Nanobody variants against Gel scht

The target is Gel scht from the Telluria group, possibly a single domain of it: MSALLVGGAALAAGPDDPSVQIKAPQASYKLHAQEFRDFAYVYVLANAQAIRFTQTGRRYWASLGSADKVELYPVAANVFVTQAGARVEFSDQGEQVAIDNFERLPSSAALGASKVRMVAAR

The starting nanobody, numbered sequentially rather than by an antibody scheme: EVQLVESGGGVVQPGGSLRLSCAASGFTISRVFMAWYRQAAGIERELIASIMKSGTTYYVDSVKGRFTISRDNSENTMYLQMNSLRAEDTGLYYCARDIGGREPRRYWGQGTLVTVSS

The predicted pose of the binder on its target:
């Protein structure tokens, strides 16, 4: 897998950039200072797993249970993606989060499933 | 003081039904994540069903369509309606309260025994 970028401009995804044949998720949004503070907590998932969101410098991370953390790439003020294609969307000023493609997070309990949507709150 | 007290367990034949209750005190159940866990002999406690603050429910595949989690906010009580019970449903059933945030915590009840046997 390509190295993940932190806080930088994302490569364009999709067919409108014919010079790039393989696209990886990249940051396409630059959060202002303090914008991640409302998200930097532990959330309890509907399946009772816990997920922790953290920020180190301009890089953002998620860790599910005791799994190693994975990098989150911001694509909007409240929306992040992982390189593997999980999508994390916060709502209600960070009180809730929805995770699409949940099965793509390390240590998810979604063996063999696809397009799993998981919800969580803090 | 936070307390969770389960009741409603018992002995039932396969195909039967039971309704478990979890009476909560010291907090408001509609403000927190609540869940039912099951522990069979020699096995770790495993999630069965949960209900979020929003009212969104979740079930593990083995109980979907047979079990229903609910809550009565006026009684501060959570329920687990268990239908079409099977021998593999035998075990201790625990209610739990999970709190996220900066210092996440889980609180457990004492458990209620369900035995499904002919």
């Amino acid at each position: 897998m390509s190295a993940l970028l932190v806080g930088g401009a994302a490569l364009a995804a999709g067919p409108d950039d014919p010079s790039v044949q393989i696209k990886a998720p990249q940051a396409s949004y630059k959060l202002h200072a303090q914008e991640f503070r409302d998200f930097a907590y532990v959330y309890v998932l509907a399946n009772a797993q816990a997920i922790r969101f953290t920020q180190t410098g301009r890089r953002y991370w998620a860790s599910l249970g005791s799994a190693d953390k994975v990098e989150l790439y911001p694509v909007a003020a409240n929306v992040f993606v992982t390189q593997a294609g999980a999508r994390v969307e916060f709502s209600d000023q960070g009180e809730q989060v929805a995770i699409d493609n949940f099965e793509r997070l390390p240590s998810s309990a979604a063996l063999g499933a696809s397009k799993v949507r998981m919800v969580a709150a803090r | 003081e936070v307390q969770l007290v389960e009741s409603g367990g018992g002995v039932v034949q396969p195909g039967g039904s039971l309704r478990l209750s979890c009476a909560a005190s010291g907090f408001t159940i509609s403000r927190v994540f609540m869940a039912w866990y099951r522990q069979a002999a020699g096995i770790e406690r495993e999630l069965i069903a949960s209900i979020m603050k929003s009212g969104t429910t979740y079930y593990v595949d083995s109980v979907k369509g047979r079990f229903t989690i609910s809550r009565d906010n006026s009684e501060n009580t959570m329920y687990l309606q268990m239908n079409s019970l099977r021998a593999e449903d035998t075990g201790l059933y625990y209610c739990a309260r999970d709190i996220g945030g900066r210092e996440p915590r889980r609180y457990w009840g004492q458990g209620t025994l369900v035995t499904v046997s002919s």

All structures and outcomes here are computed predictions, and real binding may differ.

The first mutant combines Gly100Glu and Arg102Ile in CDR3, and is predicted to bind far more weakly than the starting design, our reference until something improves on it. In the reference, Gly100 grazes target Val42, Val44 and Arg122, while Arg102 rests against target Tyr41. The mutant cannot be placed reliably on the target. There may be little room for a side chain at position 100, but either replacement could be responsible.

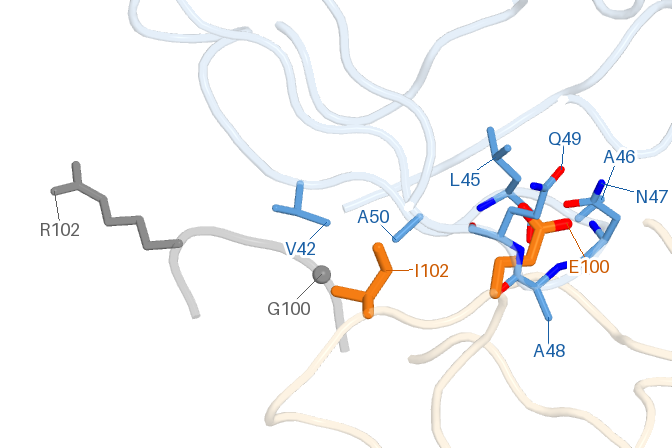
Gly100Glu and Arg102Ile overlaid on the reference pose, with old side chains gray, new ones orange, and target Val42 and Leu45 through Ala50 blue. These views use one predicted model apiece and draw its polar contacts as dashes; the description keeps to bonds found in a majority of the models.

Ile99Val with Arg106Tyr, also in CDR3, is expected to hurt badly. Ile99 only brushes target Val44, whereas Arg106 donates a hydrogen bond to the backbone of target Ala48. A rigid tyrosine may be unable to reproduce that bond, though without a trustworthy pose for the mutant this remains a guess.

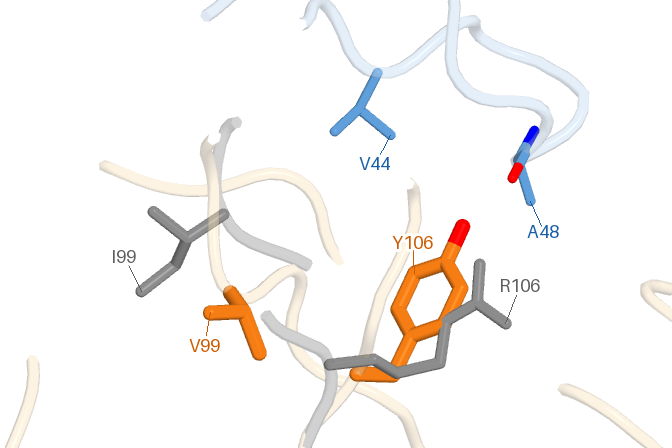
Ile99Val and Arg106Tyr overlaid on the reference pose, with target Val44 and Ala48.

Pairing Lys53Arg in CDR2 with Arg102Phe in CDR3 is expected to give a much weaker binder. Lys53 forms a salt bridge with target Glu95 and a hydrogen bond to the backbone of target Arg122. Arginine keeps the charge, and phenylalanine at 102 could in principle stack on target Tyr41, yet no dependable complex emerges to show why the pair does poorly.

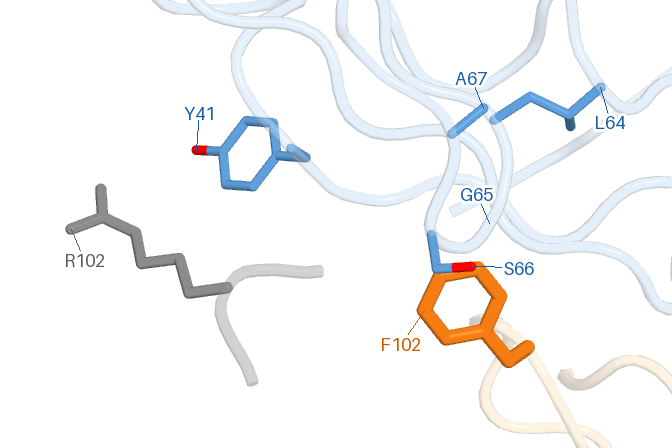
Arg102Phe on the reference pose, with target Tyr41 and Leu64 through Ala67.

With Arg102Ser and Arg106Asn, the nanobody is predicted to bind far more weakly. Both replacements trade a long, positively charged CDR3 side chain for a short neutral one, which may fall short of target Tyr41 and the Ala48 backbone, respectively. The mutant's placement is too uncertain to confirm this.

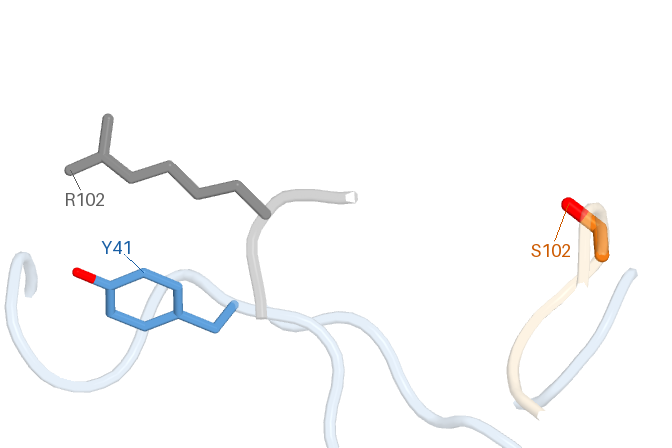
Arg102Ser on the reference pose, beside target Tyr41.

Asp98Leu, alone in CDR3, is expected to help. The aspartate lies against target Val44, putting a charge beside a nonpolar side chain. Leucine keeps that contact and extends to target Ala48, and binder Phe33 picks up target Leu45. The better hydrophobic match apparently outweighs the loss of the salt bridge from Lys53 to target Glu95 in this model. This mutant becomes the reference.

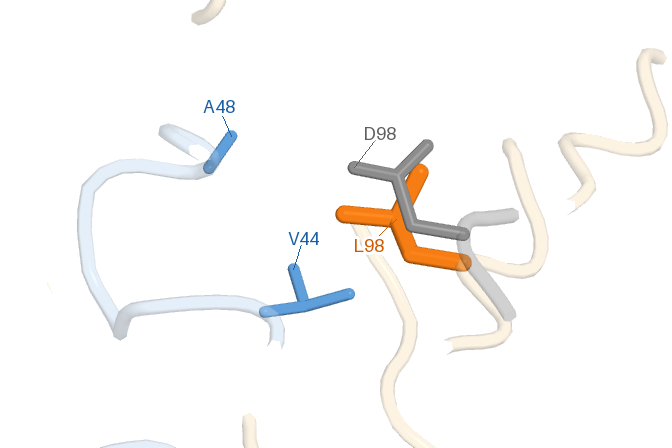
Asp98Leu with target Val44 and Ala48.

Tyr58Leu in CDR2 together with Gly101Phe in CDR3 is expected to make a far weaker binder. In the reference, Tyr58 covers the target loop at Ala46 and Asn47, and Gly101 shares a main-chain hydrogen bond with target Val42. Removing the tyrosine ring or crowding that backbone pairing could each be costly, and the mutant yields no reliable pose to distinguish them.

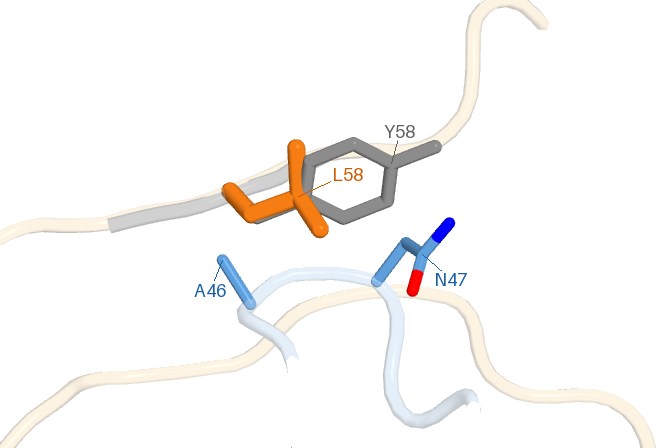
Tyr58Leu on the reference pose, with target Ala46 and Asn47.

The CDR3 mutant carrying Gly100Asp and Arg106Tyr is predicted to bind much more weakly. It introduces a carboxylate where glycine skims target Val42 and Val44, and removes the arginine that bonds to the backbone of target Ala48. A charge near those valines is plausibly unfavorable, but the new contacts cannot be modelled with confidence.

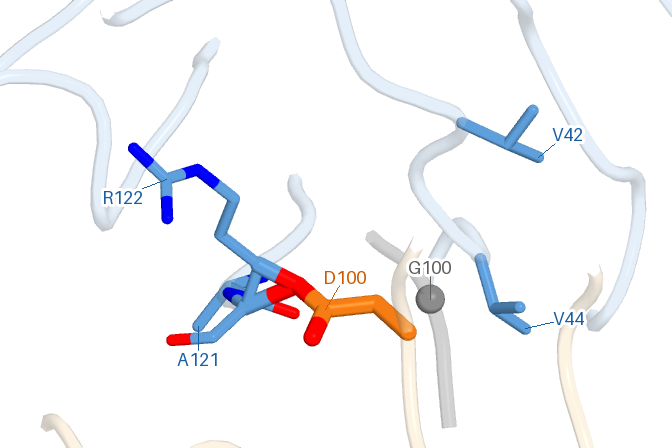
Gly100Asp with target Val42, Val44, Ala121 and Arg122.

Thr57Ile in CDR2 and Ile99Thr in CDR3 are together expected to give a stronger binder. Neither residue at 57 holds a steady contact with the target, and threonine at 99 touches target Val44 as lightly as isoleucine does. Binder Phe33 regains a contact with target Ala48 seen in the starting design, but the contacts do not really explain the gain. Both replacements pass into the reference.

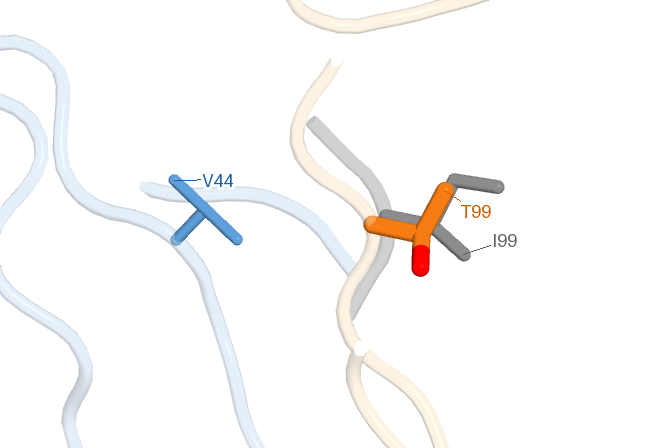
Ile99Thr beside target Val44.

Adding Ile29Val in CDR1 and Pro104Phe in CDR3 gives a mutant predicted to bind more tightly. Proline sits against target Val42, whereas the phenylalanine lies across target Val44 and Ala50, nonpolar strand residues well suited to a broad ring. Binder Arg102 exchanges its contact with target Tyr41 for a backbone hydrogen bond to target Arg52. Position 29 has no steady contact either way, so Phe104 is the likelier contributor, although this pair does not isolate it. The reference now carries both.

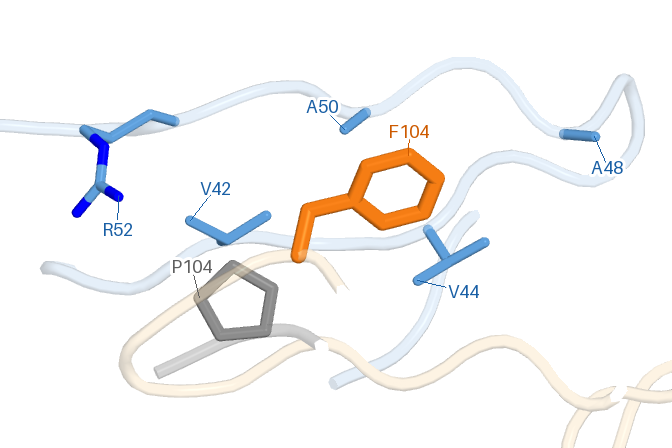
Pro104Phe with target Val42, Val44, Ala48, Ala50 and Arg52.

Phe33Met in CDR1 with Ser50Trp in CDR2 is expected to hurt greatly. Phe33 spans target Val44, Leu45, Ala46 and Ala48, while methionine reaches only target Val44 and Ala121. Tryptophan takes over part of the vacated surface but gives up the serine's hydrogen bond to the backbone of target Ala46. Binder Met52 also loses target Ala46 and Ala120, and Tyr58 loses target Asn47, suggesting that the pair disturbs the fit of CDR2.

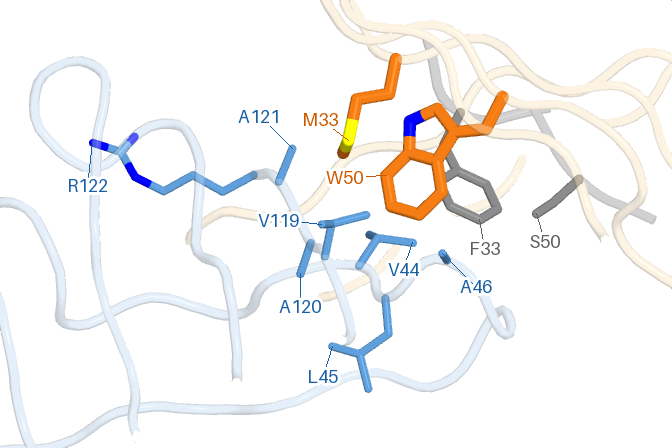
Phe33Met and Ser50Trp with target Val44 through Ala46 and Val119 through Arg122.

Arg106Ile on its own leaves predicted binding about the same, and is not kept. In the current reference this CDR3 arginine no longer holds its bond to target Ala48, and isoleucine makes no lasting contact either. The position appears tolerant here, which need not be true of the earlier references.

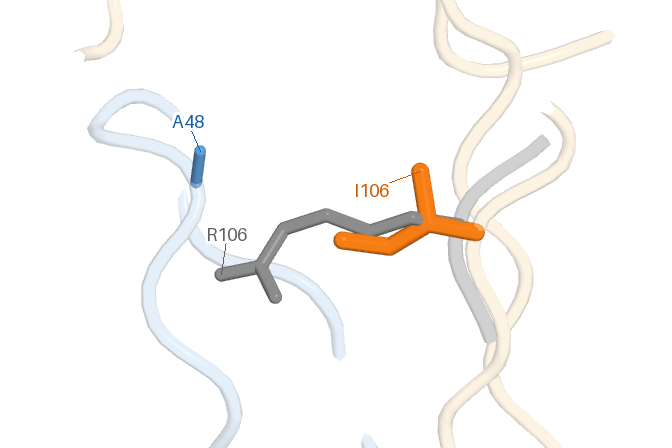
Arg106Ile with target Ala48.

A far weaker binder is expected from the adjacent CDR3 replacements Thr99Tyr and Gly100Ile. Tyrosine loses the threonine's light touch on target Val44, while isoleucine presses against target Val44 and Arg122. Although binder Arg106 recovers its bond to target Ala48, Leu98 comes away from target Val44 and Ala48, and Phe33 also loses that alanine. The added bulk seems to make new contacts at the expense of more useful ones.

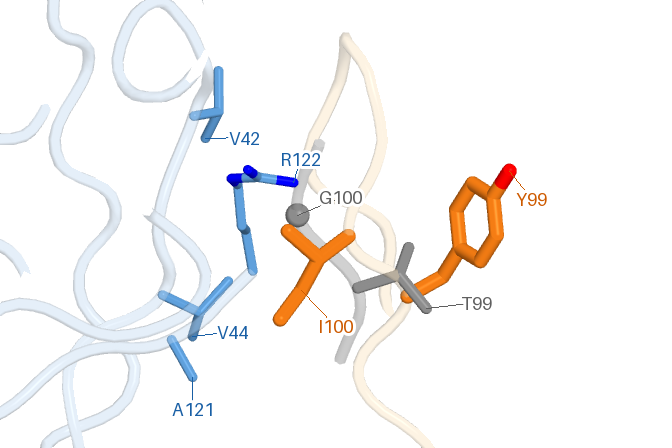
Thr99Tyr and Gly100Ile with target Val42, Val44, Ala121 and Arg122.

Leu98Val with Arg102Trp, both in CDR3, is expected neither to help nor to hurt appreciably. Valine keeps target Val44 but falls short of Ala48, and binder Phe104 gains target Val42. Tryptophan leans on target Tyr41 while preserving the backbone bond to target Arg52, so arginine itself seems dispensable at 102. The reference is unchanged.

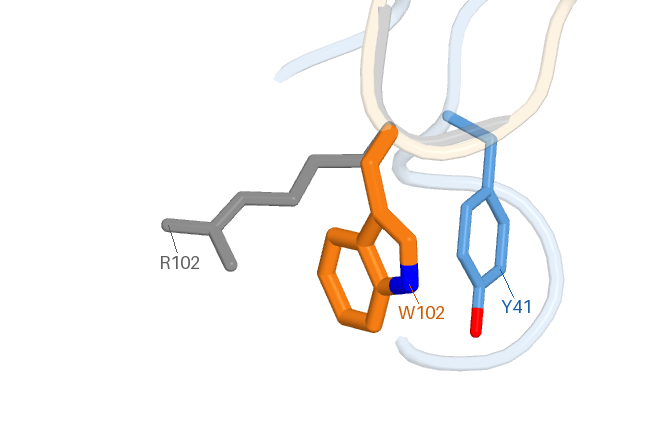
Arg102Trp beside target Tyr41.

The CDR3 mutant with Gly101Leu and Glu103Asp is predicted to bind about as tightly as the reference. Leucine retains the main-chain bond to target Val42 and adds contacts with target Tyr41 and Arg122. Aspartate forms a salt bridge with target Arg52, which the glutamate hardly reaches. These additions bring no evident benefit, perhaps because desolvation or lost glycine flexibility offsets them, and neither replacement is kept.

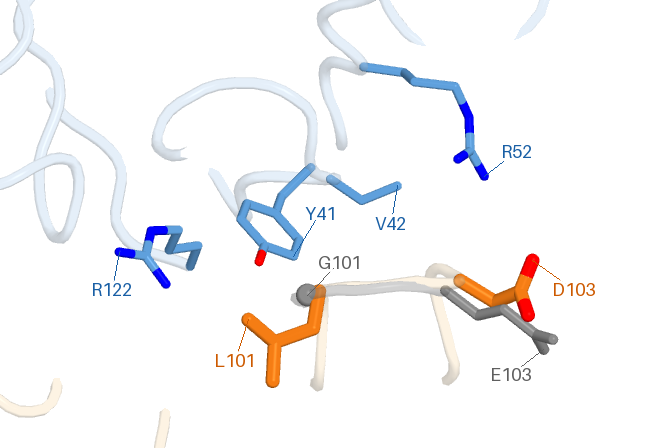
Gly101Leu and Glu103Asp with target Tyr41, Val42, Arg52 and Arg122.

Phe104Ser, a single CDR3 replacement, is expected to hurt. The ring's coverage of target Val44 and Ala50 gives way to glancing contacts with target Val42 and Ala50. Binder Phe33 loses target Ala48, and a renewed bond from Arg106 to that residue's backbone evidently does not compensate. With only one position changed, this supports the value of a large nonpolar side chain at 104.

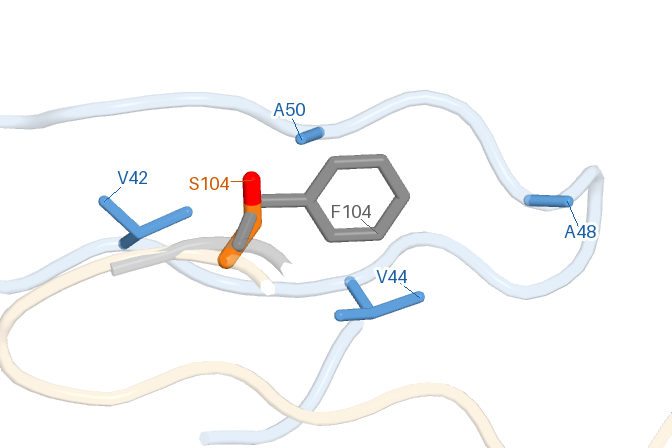
Phe104Ser with target Val42, Val44, Ala48 and Ala50.

With Ser50Arg in CDR2 and Arg106Lys in CDR3, the nanobody is predicted to bind far more weakly. Arginine at 50 still bonds to the backbone of target Ala46 and also lies against that residue, but binder Phe33 loses target Leu45 and Tyr58 loses target Asn47. Since position 106 makes no steady contact and tolerates isoleucine, crowding at 50 is the more likely cause, as it may be with tryptophan.

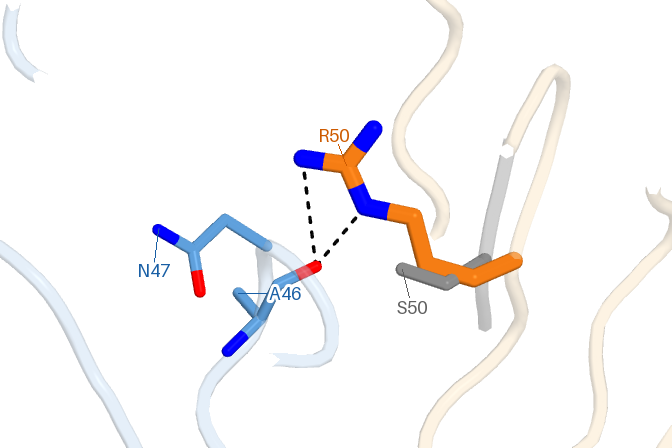
Ser50Arg with target Ala46 and Asn47.

Thr56Leu in CDR2 plus Leu98Tyr in CDR3 is expected to produce a weaker binder. Leucine at 56 settles more fully against target Val119, and tyrosine maintains the contacts with target Val44 and Ala48. Binder Lys53 gains a bond to the backbone of target Arg122, and Phe104 reaches target Val42. These contacts do not account for the decline; tyrosine may be too large or polar at 98, but its effect is not isolated.

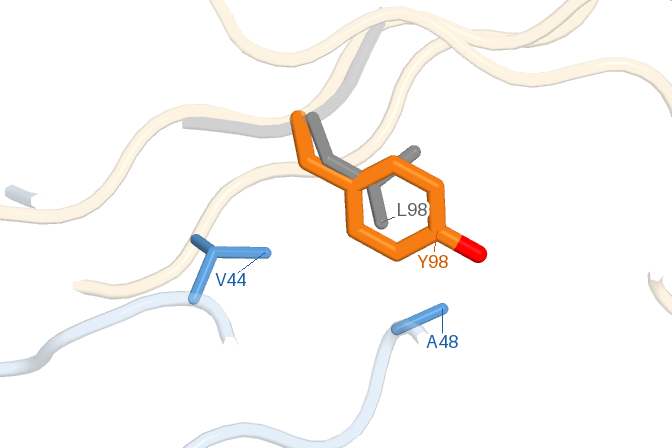
Leu98Tyr with target Val44 and Ala48.

Leu98Val by itself is expected to make little difference. Valine again holds target Val44 without Ala48, while binder Phe104 gains target Val42 and Arg102 loses its backbone bond to target Arg52. Either branched aliphatic residue seems adequate at this CDR3 position, and the reference keeps leucine.

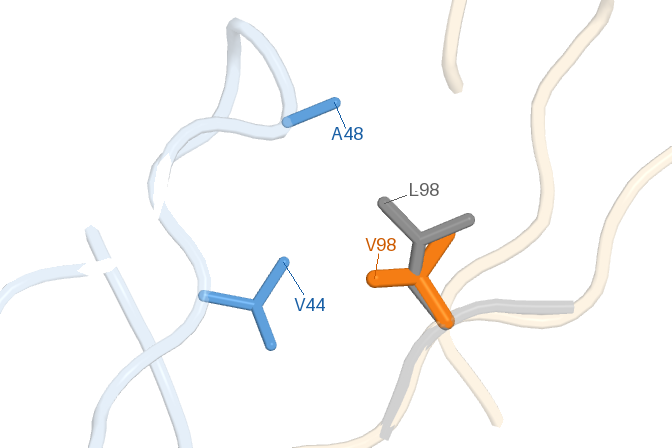
Leu98Val with target Val44 and Ala48.

The best design overall carries Ile29Val, Thr57Ile, Asp98Leu, Ile99Thr and Pro104Phe. Its interface is modelled confidently, and it is predicted to bind far more tightly than the starting nanobody.

Its sequence is: EVQLVESGGGVVQPGGSLRLSCAASGFTVSRVFMAWYRQAAGIERELIASIMKSGTIYYVDSVKGRFTISRDNSENTMYLQMNSLRAEDTGLYYCARLTGGREFRRYWGQGTLVTVSS

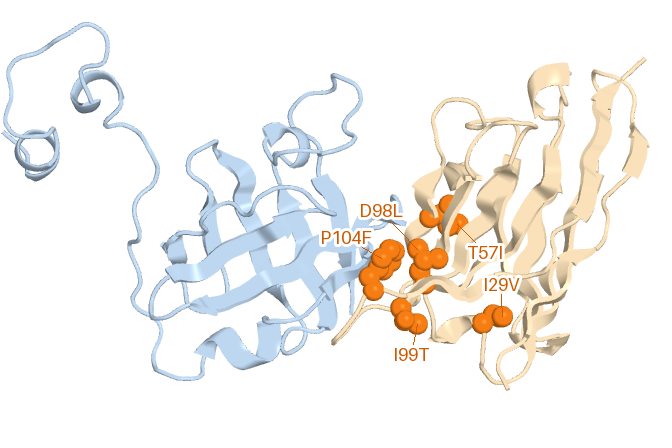
The whole final complex, with the target pale blue, the binder pale orange, and side chains that differ from the start as orange spheres.

The predictions favor a binder that covers the target's nonpolar strand surface around Val44, Ala48 and Ala50, using phenylalanine at binder positions 33 and 104 and leucine or valine at 98. Single replacements support the choices at 98 and 104, whereas the case for Phe33 rests on its broad contacts and a double mutant. Val29, Ile57 and Thr99 belong to the best design but have no clear interface role.

Around this center, the favored binder keeps a small Ser50 bonded to the backbone of target Ala46, Tyr58 and framework Leu47 against the loop around target Asn47, and a flexible, nonpolar Met52 on target Ala46 and Val119 through Ala121. Lys53 offers a positive charge to target Glu95, though that salt bridge comes and goes between models. Binder positions 101 and 102 make backbone hydrogen bonds with target Val42 and Arg52, and can accept some other side chains, while 106 appears tolerant in the final setting.

The predictions disfavor aspartate at binder position 98 and serine at 104. On the less direct evidence of paired replacements, they also argue against bulky residues at 50, tyrosine at 98, and charged or bulky substitutes for Gly100. Extra peripheral contacts are not enough to improve predicted binding, and designs fare best when the central hydrophobic packing stays intact.